# Reading a nanobody interface with holo-[acyl-carrier-protein] synthase

The starting design is a nanobody that lays its CDR3 loop along strands of the target, holo-[acyl-carrier-protein] synthase from a candidate division Zixibacteria bacterium. All structures and effects on binding described here come from calculation rather than experiment.

Target sequence: MYGWERHLIRSIGLDIVEISRIRQDISQFGDRFVRRILGEKERSIYDRHQNKETFLAGRFAAKEAVIKGLNPFLQERPSLNVIQIINDSSGAPKLTLPPDIQQRLGSAVCLLSLTHERNYAAAVAIFAEEK

Starting nanobody: EVQLVESGGGLVQAGGSLRLSCAASGFTLGDNDMYWYRQAPGKEREWVAAIESDGSIEYADSVKGRFTISRDNSKNTVYLQMNSLKPEDTAVYYCNVAVSRPGVVLRNYWGQGTQVTVSS

Backbone model:
Amino acid sequence: MYGWERHLIRSIGLDIVEISRIRQDISQFGDRFVRRILGEKERSIYDRHQNKETFLAGRFAAKEAVIKGLNPFLQERPSLNVIQIINDSSGAPKLTLPPDIQQRLGSAVCLLSLTHERNYAAAVAIFAEEK
Amino acid sequence: EVQLVESGGGLVQAGGSLRLSCAASGFTLGDNDMYWYRQAPGKEREWVAAIESDGSIEYADSVKGRFTISRDNSKNTVYLQMNSLKPEDTAVYYCNVAVSRPGVVLRNYWGQGTQVTVSS
């Protein structure tokens, strides 16, 4: 156990997004919309994904949740595309933040859960201190 | 489990050089992004350099051209070669890694720091 029973929650971010709205935005704005959400390393994953709309909706919800959870640590809201979620070699997701944001977290950890169904993607991000 | 131990700090004259080491244990160094930060007295901790798992390297503008980050995966160690040191480089230097596992998408680990003092 990585000491999860000793966490002190500092913030929670939650977001839900309608997949049809993501589909509509992709249709209307094309690649510009995708580049607003995804960082460069995430783009190659998106390009290979079988269900691009669901993938992008999941990332949108996850990043919005993360940004809402980051609010107590930040002075200014970051853009979605500077926050990256990349799977490591084992397939587990890893959150990468700009270094100046990362240092503001100190020892805080981020837990993230993402789910979707046919019409919606939702995510919750929890920022917590370990002792 | 995860530990980072910095060493190589000290007192040096302006224009001199130092090489910092960060010995890592509890994770595979080459699979993770590694960072150097520094904190001068009374100031906020600031980022200095990064070496990503894919080998990409970035520097803060204030140190570009003078500092070099590198790693030796066989020794699980990251280095910061600091040349042409200036009094404003005086700080405690910290090594950092952000790792992940199922359920935890970001966990920061910090070393205890090593003091670098650059005298004029």

Numbering is sequential along each chain. Binder V105 and L106 hydrogen-bond to the target backbone, while framework residues Y37, W47 and W110 meet the helix carrying target P99 and Q103. In CDR2, E52 and D54 form salt bridges with target K41. Every change below is in the binder.

## CDR3 along the target strands

D54 pairs with target K41, and V105 nestles among target P93, L95, C110 and L112. What does D54Y/V105I do?

Prediction: The mutant is disfavored by the calculation. I105 keeps the backbone bonds but loses target P93, and Y54 forms no salt bridge. Either loss could be responsible.

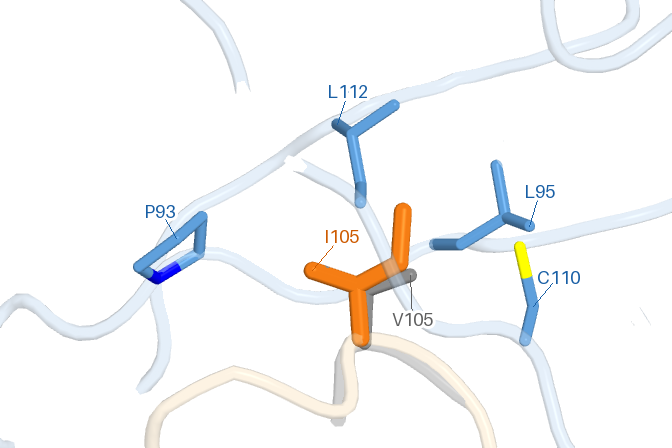
V105I beside target P93, L95, C110 and L112, with the old side chain gray, the new one orange and target residues blue. Only one of the repeated predictions is pictured each time, with dashes for its possible hydrogen bonds; the description keeps to bonds found in a majority of the models.

Next to V105, V104 only grazes target V109, C110 and L111. How does V104T/V105A fare?

Prediction: It is expected to reduce affinity greatly. The complex cannot be modelled reliably, so new contacts are unknown, though alanine may be too small to fill the space valine occupies.

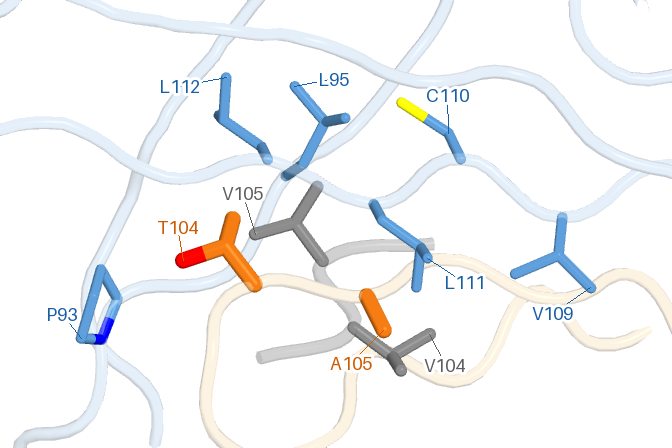
V104T/V105A near target P93, L95 and V109 through L112.

G103 lightly contacts target C110, L111 and L112, while R107 rests against target V109 and pairs with target E130. What follows from G103P/R107K?

Prediction: This mutant is predicted to bind more tightly and becomes the best design so far. P103 lies against target L111 and forms a backbone hydrogen bond with target L112, and binder P102 reaches target A92. K107 keeps arginine's contacts. Proline may steady the loop, but its effect is not isolated.

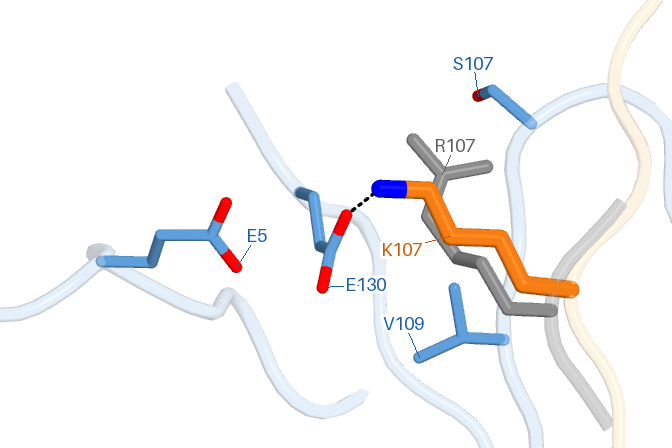
R107K with target E5, S107, V109 and E130.

## CDR1, CDR3 and the surface around target K94 and Q102

N32 skims target K94, and Y35 leans on target P99 and Q102. What is the effect of N32Y/Y35N?

Prediction: Binding is predicted to weaken. Y32 settles against target K94, but N35 hardly reaches target Q102. Losing the ring at the helix may outweigh the new contact.

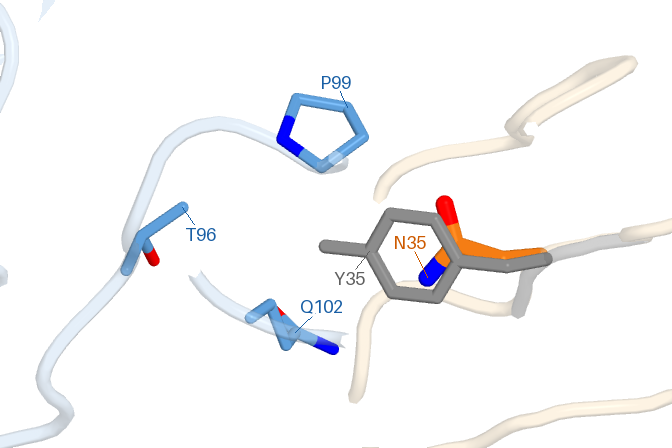
Y35N with target T96, P99 and Q102.

L106 sits in a hydrophobic patch formed by target L95, L97 and L105, and K107 pairs with target E130. What happens with L106W/K107R?

Prediction: The calculation disfavors the pair. W106 additionally touches target Q102, A108, V109 and C110, and R107 keeps the salt bridge, but binder D33 loses its own with target K94. The bulky ring may shift nearby residues, so more contact need not mean a better fit.

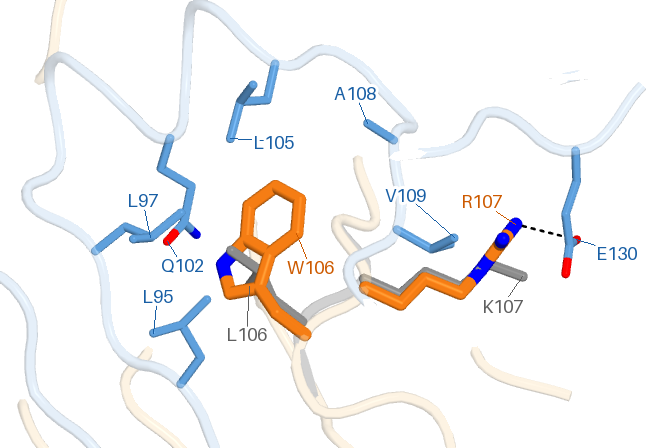
L106W/K107R with target L95, L97, Q102, L105, A108, V109 and E130.

N32 is only loosely near target K94, while P103 rests on target L111. How does N32Q/P103I compare?

Prediction: It is predicted to bind much more weakly. Q32 hydrogen-bonds to target K94 and I103 keeps proline's contacts, although binder P102 leaves target A92. The contacts hardly explain so large an effect; lost loop rigidity is one possibility.

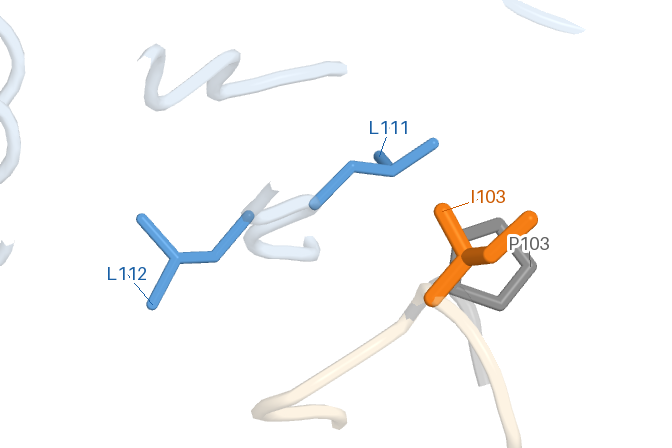
P103I beside target L111 and L112.

D33 forms a salt bridge with target K94, and A98 brushes target K94 and Q102. What does D33N/A98L bring?

Prediction: Reduced affinity is expected. N33 hydrogen-bonds to target T96, while L98 contacts target Q102 and bonds through its backbone to target K94. These gains may not repay the lost charge pair.

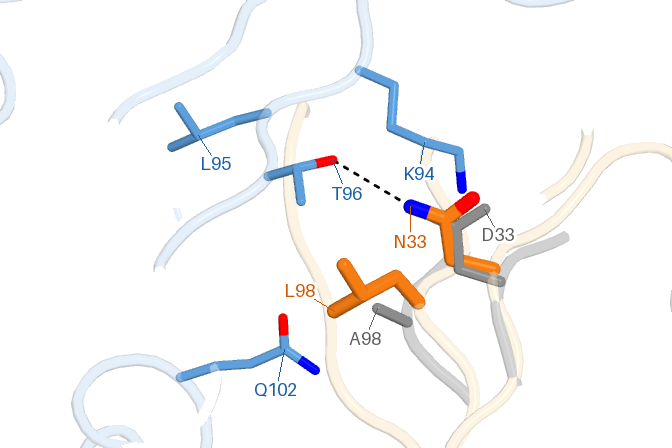
D33N/A98L with target K94, L95, T96 and Q102.

## The leucine patch and its surroundings

L106 occupies the target's leucine patch, and N108 hydrogen-bonds to the side chain and backbone of target Q102. What comes of L106E/N108Y?

Prediction: The calculation strongly disfavors it and finds no dependable binding arrangement. Burying a carboxylate among leucines is probably costly, and tyrosine may not reproduce asparagine's bonds.

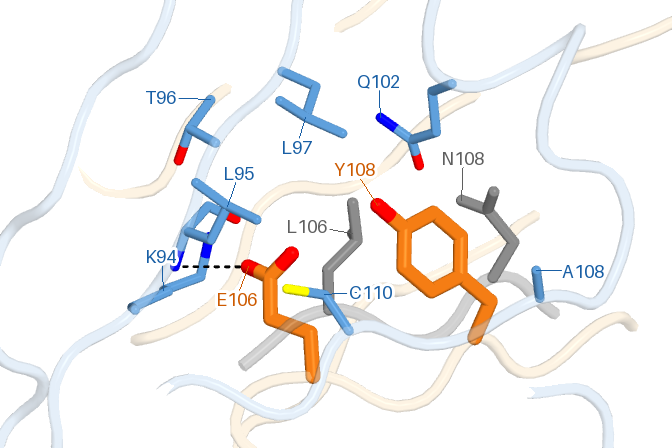
L106E/N108Y near target K94 through L97, Q102, A108 and C110.

E52 pairs with target K41, and L106 again starts against the target leucines. How does E52Q/L106Y do?

Prediction: This mutant is predicted to bind more weakly. Q52 holds target K41 by a hydrogen bond in place of the salt bridge. Y106 covers the patch and bonds to target Q102, whose side-chain bond with binder N108 disappears. The missing charge or the added hydroxyl could be the cost.

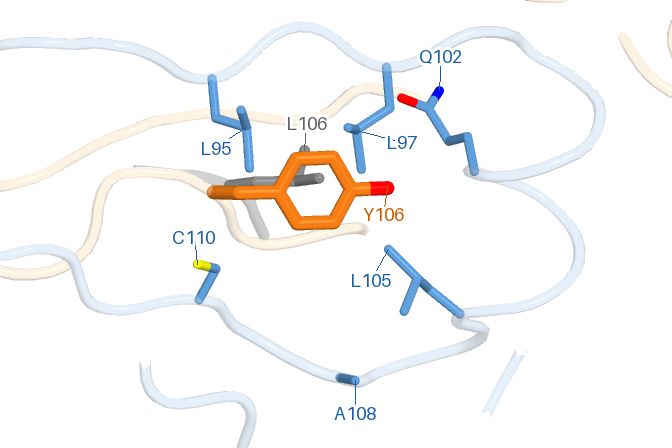
L106Y with target L95, L97, Q102, L105, A108 and C110.

V99 has no lasting target contact, and S100 lies against target K94. What does V99L/S100N do?

Prediction: It is expected to enhance affinity and is carried forward as the best design so far. N100 hydrogen-bonds to target D88 and the backbone of target P93, while L99 still makes no consistent contact. The longer amide's reach is a plausible reason, though L99 could act indirectly.

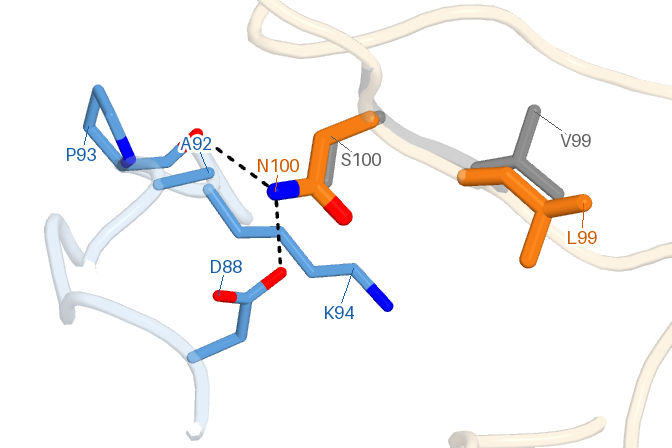
V99L/S100N with target D88, A92, P93 and K94.

L106 still touches the target leucines, and K107 meets target V109 and E130. What about L106F/K107R?

Prediction: The calculation favors this mutant, making it the best design so far. F106 spans the leucines and target Q102, while R107 touches target V109 without the salt bridge. Phenylalanine may fill the patch without tryptophan's bulk or tyrosine's hydroxyl, although those mutants also differ elsewhere.

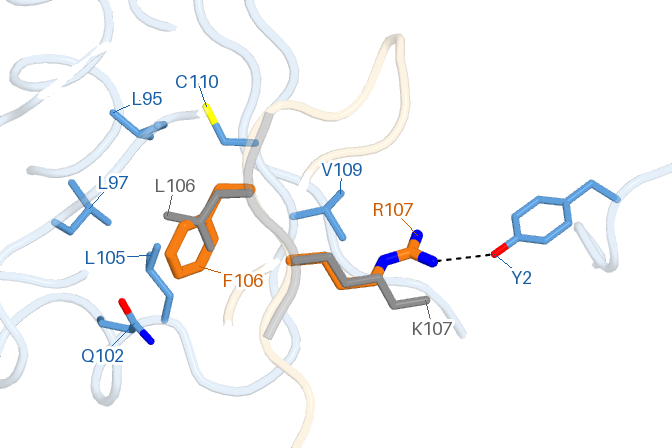
L106F/K107R with target Y2, L95, L97, Q102, L105, V109 and C110.

## Across CDR3, from strands to helix

V97 grazes target Q102, and V104 makes only faint contact with target V109, C110 and L111. What results from V97Y/V104A?

Prediction: A large drop in affinity is expected. Y97 finds no stable partner on the target, and A104 stays marginal. The contacts leave the drop unexplained, so these valines may help shape the loop.

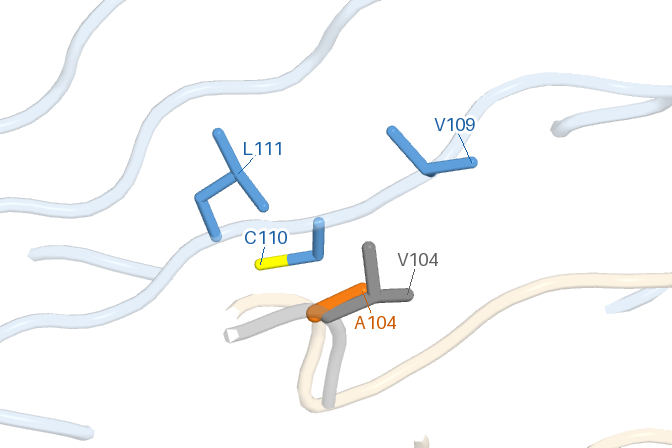
V104A beside target V109, C110 and L111.

N32 now hydrogen-bonds to target K94, and F106 covers the leucine patch. How does N32L/F106Y fare?

Prediction: It is strongly disfavored by the calculation. L32 loses the hydrogen bond, while Y106 keeps the ring contacts and bonds to target Q102. The lost CDR1 bond may matter, as may the cost of stripping water from a hydroxyl.

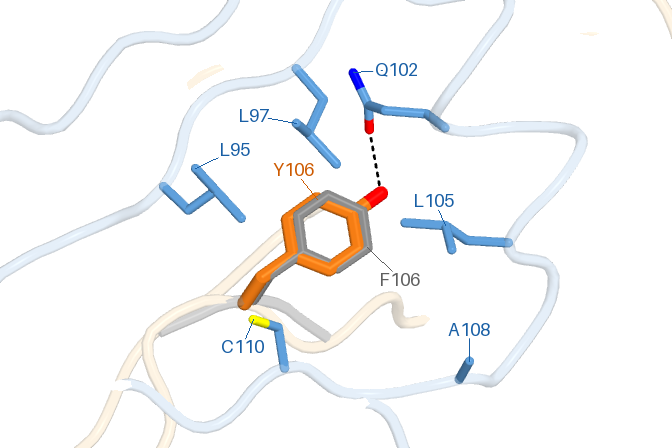
F106Y with target L95, L97, Q102, L105, A108 and C110.

N100 bonds to target D88 and the backbone of target A92 and P93, while F106 meets the target leucines and Q102. What is the effect of N100S/F106M?

Prediction: Much weaker binding is predicted. S100 retains only its contact with target K94. M106 touches target L95, V109 and C110, leaving target L97, Q102 and L105. Both losses probably contribute.

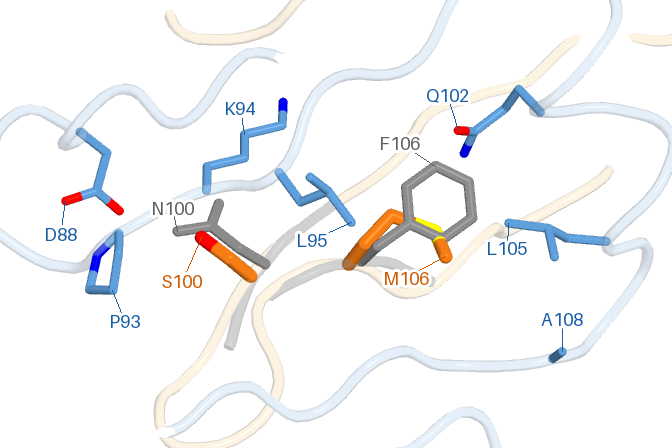
N100S/F106M with target D88, P93, K94, L95, Q102, L105 and A108.

V97 sits loosely by target Q102, and N108 bonds to the backbone of target Q102 and G106. What happens with V97L/N108L?

Prediction: Affinity is expected to fall sharply. L97 has no persistent contact. L108 meets target Q102, L105 and S107 and gains a backbone bond to target A108, but asparagine's bonds vanish, as do those from binder N32 and A98 to target K94. Nonpolar contact seems a poor substitute for this polar network.

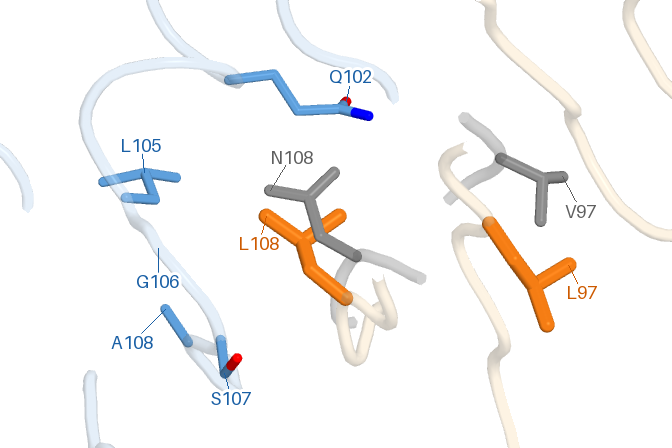
V97L/N108L with target Q102 and L105 through A108.

## What this target wants from a binder

The overall best design carries V99L/S100N/G103P/L106F, with position 107 back to arginine. It is predicted to bind far more tightly than the start, and its interface is modelled with confidence.

Final nanobody: EVQLVESGGGLVQAGGSLRLSCAASGFTLGDNDMYWYRQAPGKEREWVAAIESDGSIEYADSVKGRFTISRDNSKNTVYLQMNSLKPEDTAVYYCNVALNRPPVVFRNYWGQGTQVTVSS

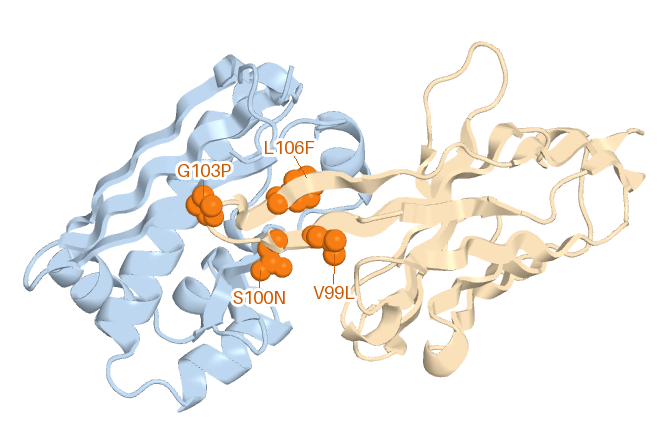
The whole final complex, with the target pale blue, the binder pale orange and side chains that differ from the start as orange spheres.

Because the changes come in pairs, preferences at single positions are inferences. The predictions favor a CDR3 whose backbone pairs with target L95 and C110, with valine at 105, proline at 103 against target L111, and phenylalanine at 106 on the leucine patch. Around that core they favor asparagines at binder positions 32, 100 and 108 for hydrogen bonds, tyrosine at 35 against the helix, and acidic residues at 52 and 54 facing target K41. Lysine and arginine at 107 both appear in favored mutants. The framework aromatics also meet the helix, but no mutant tests them.

The predictions argue against a charged, hydroxyl-bearing, flexible or oversized side chain at binder position 106, against neutralizing the CDR2 acids, and against trading bonding amides for hydrophobic groups. They also favor keeping binder V97 and V104, however little those residues touch the target.